# Reading the interface between a minibinder and a DUF2750 protein

The starting design was a 63-residue minibinder that lay along a strand of its target, a DUF2750 domain-containing protein from Echinimonadaceae. Every structure and binding outcome here is a computed prediction, untested by experiment.

Target sequence: MSEYSEQQITEWGQQNEEQRFDLFLGLAVKHKQVWALSDDQGCLIVDSDGEQLLPVWPLEVFAKAASVEEWQGLEPLAISLEDWEQKWLPGMENDVIDVAVFPDLEGSSEVIAAEELAVHLKLQKKKAPIA

Starting binder: RRGWKALILLPEFYRDDDGDGDGDWYFFSKAYDYLALSPEERAEVAAEARAEFEEFVAERRRQ

A model of the two together, with the target as the first chain:
């Protein structure tokens, strides 16, 4: 897998929420993985006004960039797309944990229910079969 | 990240493998307020969560 340039990473991180959502779908399907943040006890979720959200990023570099301030010390966690779709999303649906997709450094992100994100991922796979 | 309260989820996955052949994955999780806990408290909550998960698995196996 080719490394992306620093300029490309910067440009992607500066896109708006809707653009970052689309970018997340494309990159997650291309690379067959998603990234979360974790420590030795578990995976980060956040509470936003009573709503539990699991933040995810399309690339390790974005998850690592988010490990600042109160999230300092957390490390990127790779979740294969297969595990994401077969284990994580169904379990999150049952526990009512939504997904914060590709949050920026200010915490802005599209928020989507686990079962709805699963539909988007299935549709993404049909758009551009893997090269 | 205004308004966000950080929690840690302890996700564990268990698959019933006692002969079903196509068993479902079970998601076990326990959230706790990471920022409100000292390192000692985090260790204590993790130990409790592990024990709770082990009982969950044992309960499933008795059925």
């Amino acid at each position: 897998m080719s490394e992306y340039s620093e300029q490309q990473i910067t440009e992607w991180g500066q896109q708006n929420e809707e653009q970052r959502f689309d970018l997340f779908l494309g990159l997650a399907v291309k690379h067959k993985q998603v990234w979360a943040l974790s420590d030795d006890q578990g995976c980060l979720i956040v509470d936003s006004d009573g709503e539990q959200l699991l933040p995810v990023w399309p690339l390790e570099v974005f998850a690592k960039a988010a490990s600042v301030e109160e999230w300092q010390g957390l490390e990127p966690l790779a979740i294969s797309l297969e595990d994401w779709e077969q284990k994580w999303l169904p379990g999150m649906e049952n526990d009512v944990i939504d997904v914060a997709v590709f949050p920026d450094l200010e915490g802005s992100s599209e928020v989507i229910a686990a079962e709805e994100l699963a539909v988007h991922l299935k549709l993404q796979k049909k758009k551009a079969p893997i090269a | 990240r205004r308004g966000w309260k950080a929690l840690i989820l302890l996700p564990e996955f268990y698959r019933d493998d006692d002969g079903d052949g196509d068993g479902d994955w079970y998601f076990f999780s326990k959230a706790y307020d990471y920022l409100a806990l000292s390192p000692e408290e985090r260790a204590e909550v993790a130990a409790e969560a592990r024990a709770e998960f082990e009982e969950f698995v044992a309960e499933r196996r008795r059925q």

The binder's first strand paired with the target's, with Lys5, Leu7 and Leu9 making backbone hydrogen bonds to target Asp47, Ile45 and Cys43. At one end, binder Arg1 and Trp4 rested against target Trp71. Binder Pro11, Phe13, Trp25 and Phe27 covered a helical stretch of the target from Lys87 to Asp95, while binder Tyr34 and Leu35 reached target loops at Asp39 and Glu70.

## The binder's strands

Step 1 made F13Y, which was predicted to lower affinity relative to the baseline, meaning the best design so far. Binder Phe13 had lain against target Lys87 and Trp88, and the variant could not be placed reliably. Tyrosine adds only a hydroxyl, so this spot may not accommodate an extra polar group.

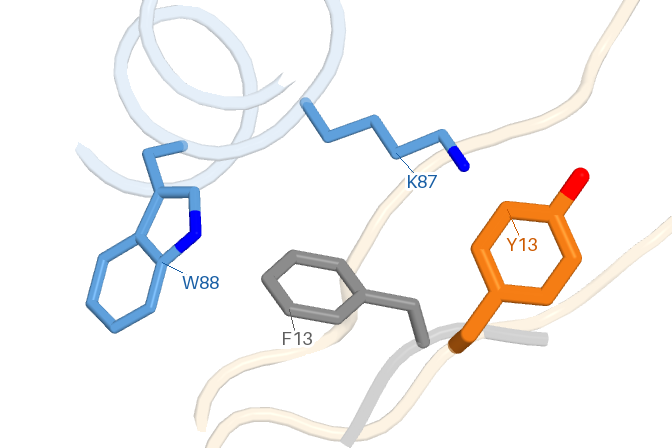
F13Y beside target Lys87 and Trp88, with the old side chain in gray, the new one in orange and target residues in blue. The close-ups each come from a single predicted structure, whose polar contacts are dashed; the description keeps to bonds found in a majority of the models.

In step 2, the computed affinity of Y26G+F28H+L35S declined. Of these binder residues, only Leu35 had steadily touched the target, at Glu70. The binding mode became uncertain, perhaps because glycine and histidine supported the second strand less well than the original aromatics, though the edits cannot be separated.

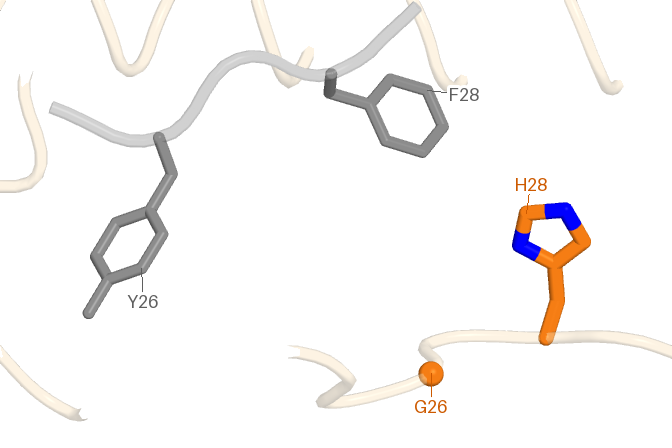
F28H and Y26G, laid onto the earlier design's pose, with no target residue close enough to draw.

For step 3, L7R, the predicted effect on binding was unfavorable. Binder Leu7 had both paired with the backbone of target Ile45 and nestled against that residue, and no dependable arrangement emerged with arginine. A long, charged side chain probably could not reproduce leucine's close hydrophobic fit.

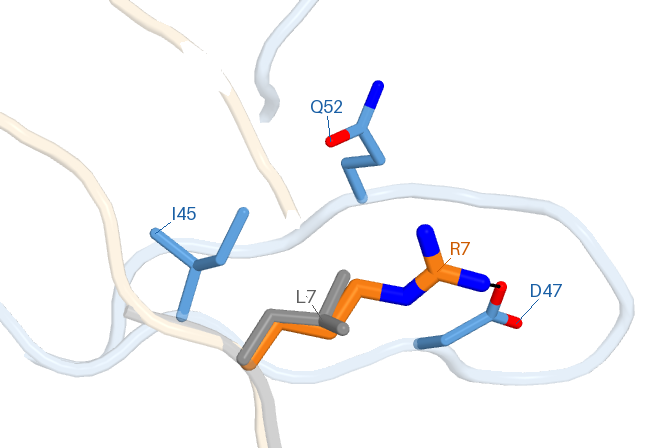
L7R with target Ile45, Asp47 and Gln52.

What L7N+D24L+W25D did in step 4 was weaken modelled binding. It replaced the leucine beside target Ile45, the loop tryptophan against target Lys87, and binder Asp24, which had no steady partner. The complex was left poorly defined, plausibly because small polar side chains offered less surface to bury.

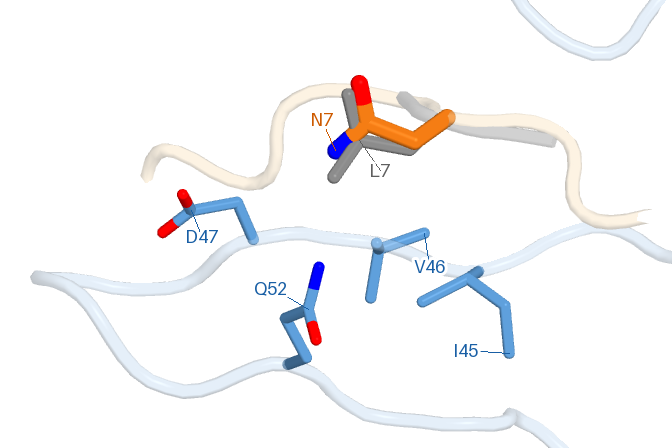
L7N with target Ile45, Val46, Asp47 and Gln52.

Step 5, Y32L, was expected to lower affinity. Binder Tyr32, on the second strand, had no persistent target contact, yet the variant had no convincing placement. The contacts do not explain this result.

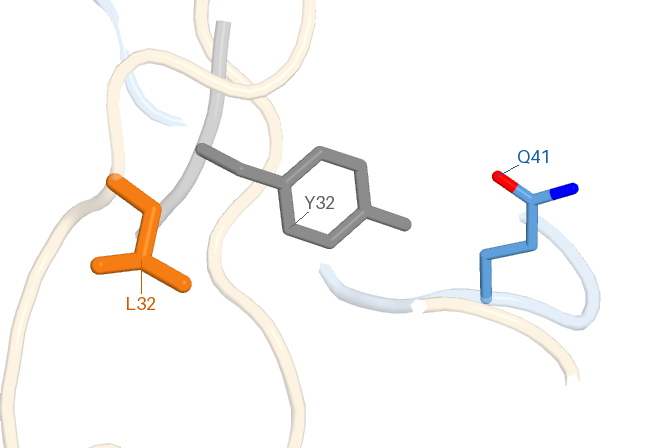
Y32L near target Gln41.

In step 6, the L9E variant's affinity fell below the baseline's in silico. Binder Leu9 had paired with target Cys43 and tucked its side chain against target Ile45 and Ile97. With glutamate the pose was unresolved, likely reflecting the cost of taking a charge out of water and setting it among nonpolar groups.

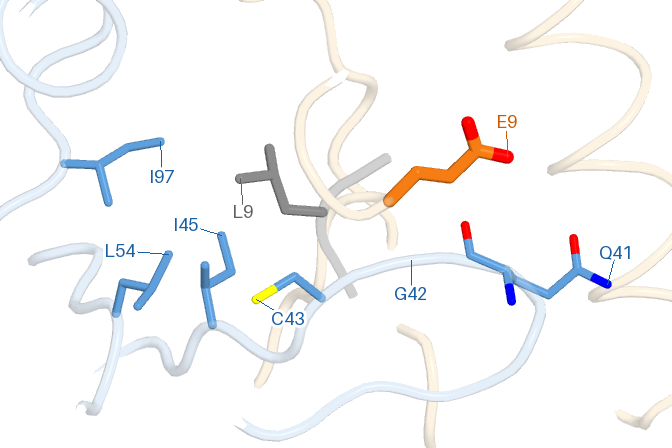
L9E, laid onto the earlier design's pose, with target residues including Cys43, Ile45, Leu54 and Ile97.

## The target's helical patch, strand and loops

For step 7, F27M+Y34R+A58E, the predicted effect was favorable, and all three edits entered the baseline. Binder Met27 kept phenylalanine's contacts with target Gly91, Met92 and Asp95. Where Tyr34 had leaned on target Asp39, Arg34 hydrogen-bonded to the backbone of target Glu70 and Gln72 and lay against Leu74. Arginine's reach and hydrogen-bond donors suit a loop's exposed carbonyls.

Glu58, in the binder's helix, had no steady target partner. Elsewhere, binder Trp4 met target Leu53, binder Trp25 met target Gln86, and binder Tyr32 gained a hydrogen bond to target Asp39. No single edit can take the credit.

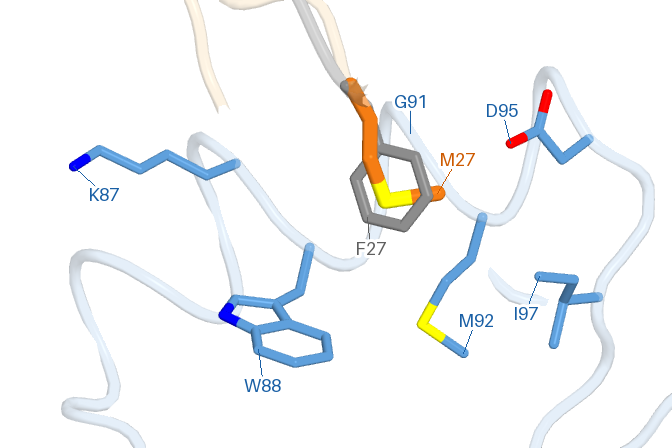
F27M among target residues including Trp88, Gly91, Met92 and Asp95.

In step 8, L7N+W25A+A31S greatly weakened predicted binding. Binder Leu7 had covered target Ile45, and Trp25 had spanned target Gln86 and Lys87, while Ala31 on the binder's second strand had no regular contact. The variant found no clear seat, possibly because it gave up packing in separate regions at once.

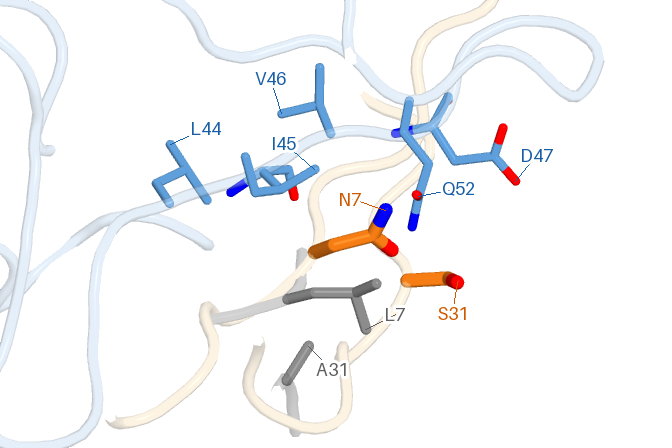
L7N and A31S with target Leu44 through Asp47 and Gln52.

Step 9, L7I+P11A+S29P, was predicted to lower affinity sharply. Binder Leu7 and Pro11 had met target Ile45 and Trp88, and Ser29 had grazed target Asp95. No trustworthy pose remained. Isoleucine is hydrophobic but branches differently, alanine lacks proline's ring, and a new proline can disrupt a strand, so any of them could have contributed.

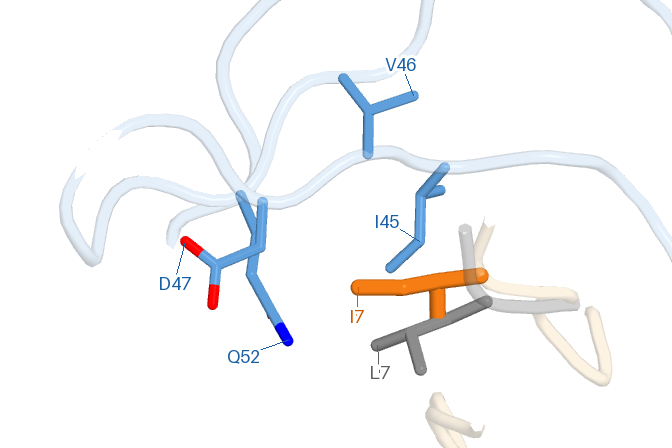
L7I with target Ile45, Val46, Asp47 and Gln52.

In step 10, the computed affinity of L7K+L10Q+M27Q dropped far below the baseline's. Binder Leu7 had sat on target Ile45, Leu10 on target Gln41, and Met27 on the helical patch around target Gly91. All became polar or charged, and the binder's position grew uncertain, consistent with an interface that relies on nonpolar packing.

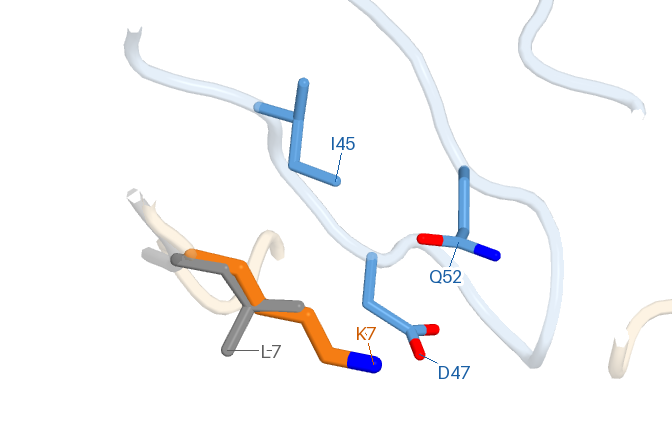
L7K with target Ile45, Asp47 and Gln52.

## Around target Glu70 and Gln41

For step 11, L35E, the modelled effect on binding was favorable, and the edit joined the baseline. Binder Leu35 no longer had a steady contact by then, and Glu35 only brushed target Glu70. However, binder Arg1 gained a backbone hydrogen bond and a salt bridge with that same target residue. Since neighbouring glutamates would ordinarily repel, the benefit was probably indirect.

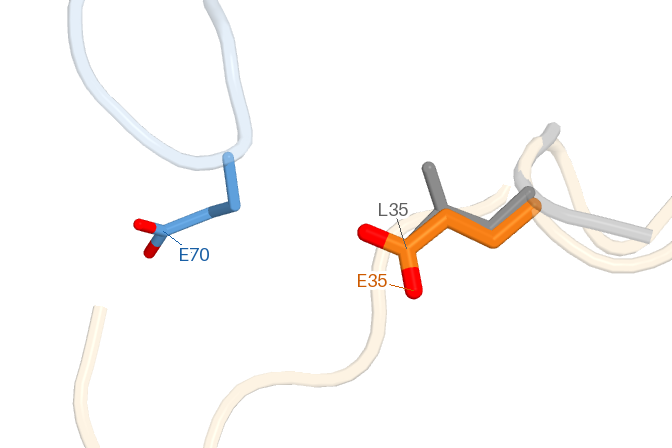
L35E beside target Glu70.

What R1Y+L7K+F13K did in step 12 was weaken predicted binding severely. Binder Arg1 had bonded to target Ala66 and Glu70 and lain along Trp71 and Leu105 through Gly107. Tyrosine cannot form its salt bridge, and the lysines put charges where hydrophobic side chains had met target Ile45 and Trp88. Any of these might explain why no reliable complex emerged.

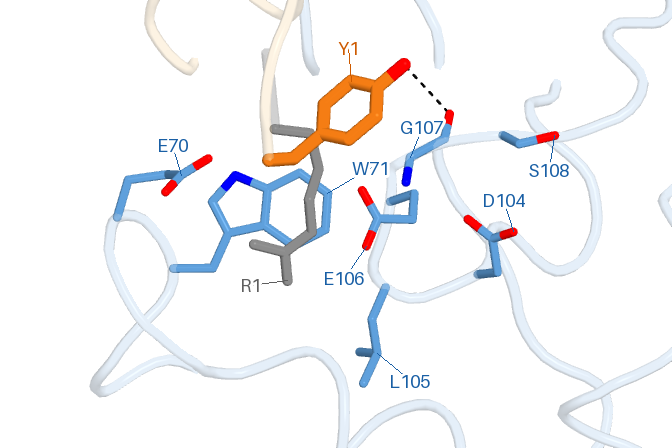
R1Y with target Glu70, Trp71 and Asp104 through Ser108.

Step 13, G23D, was expected to reduce affinity. Neither residue at this binder loop position engaged the target steadily. Even so, binder Arg1 lost its backbone hydrogen bond to target Glu70, and binder Trp4 lost touch with target Leu53 and Pro103. Glycine permits unusual backbone angles, so replacing it may have shifted how the binder sat.

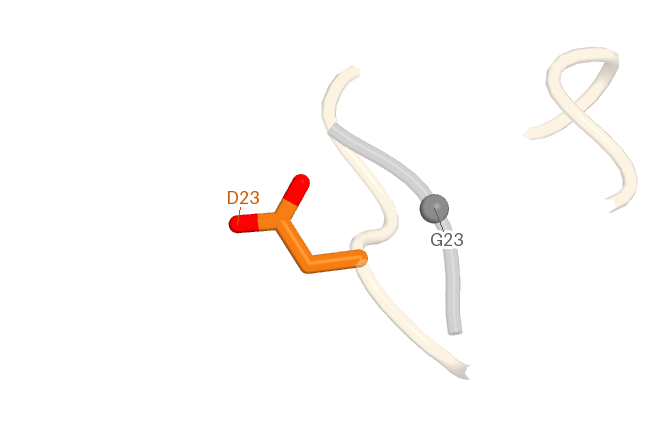
G23D, with no target residue close enough to draw.

In step 14, the affinity of L10E+R15Q+A46V declined steeply in silico. Binder Leu10 had rested on target Gln41, while Arg15 and Ala46 had skimmed target Gln86 and Gln41. None of the replacements held a contact. Binder Ile8 picked up target Gln41, but Arg1 lost its backbone bond to target Glu70 and its contact with Gly107, and binder Trp4 left target Leu53. The disturbance seems to have spread along the interface.

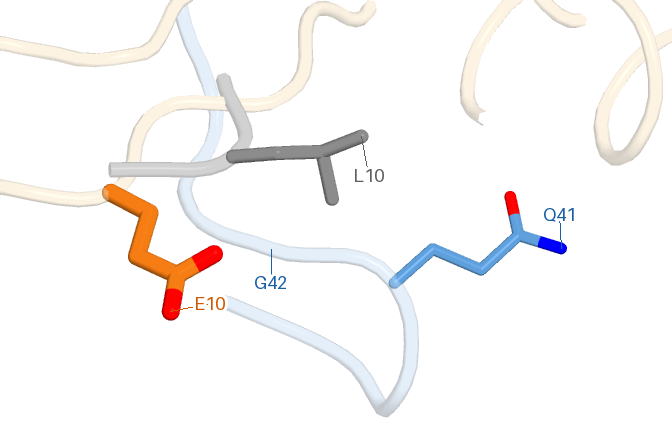
L10E beside target Gln41 and Gly42.

For step 15, R1H+M27Y+Y32N, the predicted effect was strongly unfavorable. Binder Arg1 had formed a salt bridge with target Glu70, Met27 had covered target Gly91 and Met92, and Tyr32 had hydrogen-bonded to target Asp39. The variant's placement was unclear. Histidine and asparagine may have been too short for their partners, or tyrosine a poor match for the helical patch.

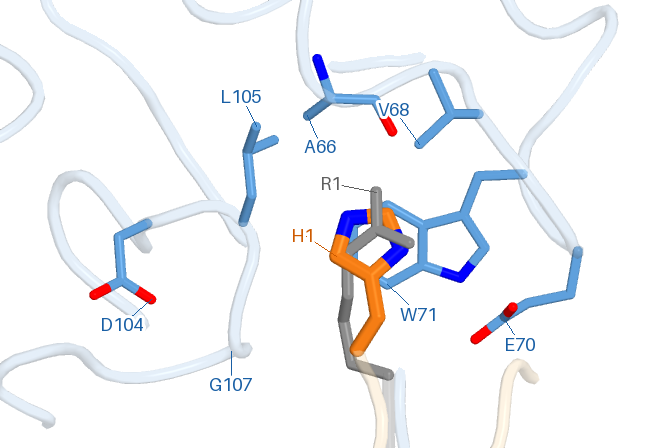
R1H with target residues including Ala66, Glu70, Trp71 and Gly107.

In step 16, E12F strengthened modelled binding and was carried into the baseline. Neither glutamate nor phenylalanine at this position on the binder's first strand had a lasting target contact, so the contacts offer no explanation. Phenylalanine favors strand conformations and may have steadied the segment between binder Pro11 and Phe13.

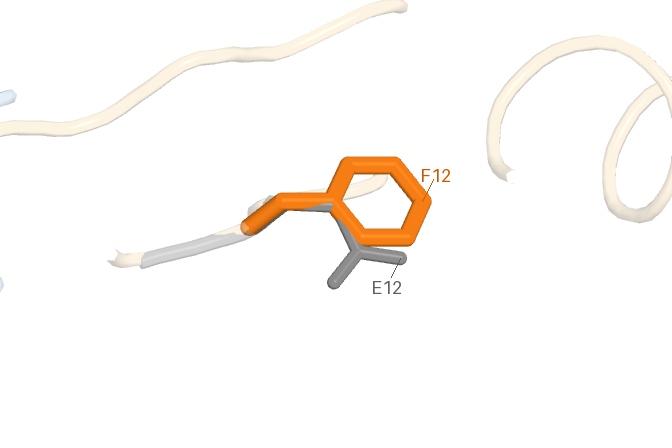
E12F, with no target residue close enough to draw.

Step 17, L10R+R34Y+E35G, was predicted to lower affinity substantially. Binder Arg10 kept leucine's contact with target Gln41 and added a hydrogen bond to its backbone. But binder Tyr34 only grazed target Asp39, giving up arginine's hold on target Glu70, Gln72 and Leu74. Binder Gly35 had no steady partner, and Tyr32 slipped off target Gln41. The new bond apparently could not offset these losses.

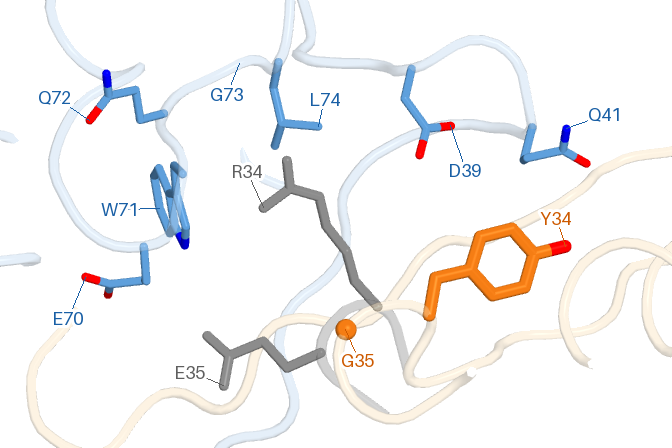
R34Y and E35G with target Asp39, Gln41 and Glu70 through Leu74.

## What this target wants from a binder

The best design came from step 16 and carried E12F+F27M+Y34R+L35E+A58E. Its predicted binding was far better than the starting design's, and its interface was modelled with confidence.

Final binder: RRGWKALILLPFFYRDDDGDGDGDWYMFSKAYDREALSPEERAEVAAEARAEFEEFVEERRRQ

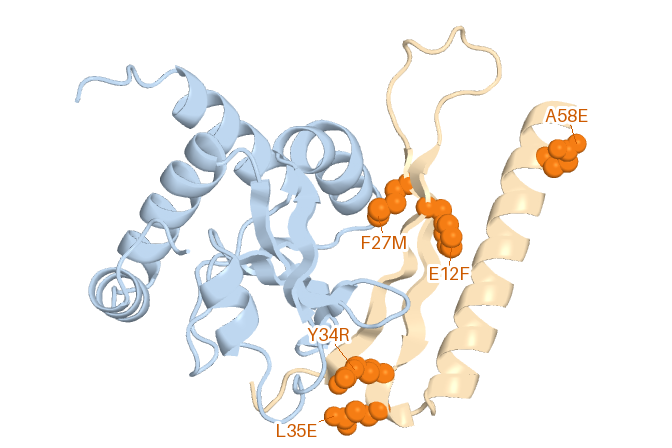
The whole final complex, with the target in pale blue, the binder in pale orange and side chains that differ from the start as orange spheres.

The predictions favor a binder strand that pairs with target Cys43, Ile45 and Asp47, with leucines at binder positions 7 and 9 covering target Ile45 and Ile97. On the helical patch they favor phenylalanine over tyrosine at binder position 13, against target Lys87 and Trp88. Binder Leu10, Pro11, Trp25 and Met27 supply further nonpolar surface, though these were only edited in combination. Binder Trp4, against target Trp71, was never varied.

At the loop around target Glu70, the favored designs carry long hydrogen-bond donors in binder Arg1 and Arg34, again on evidence from combined edits. Single edits support binder Tyr32, which came to bond with target Asp39, along with Phe12, Gly23 and Glu35, which mattered despite little or no direct contact.

The predictions argue against charges at binder positions 7 and 9 and, less directly, against proline or glycine in the second strand and against trading away the nonpolar side chains that cover the target's helical patch.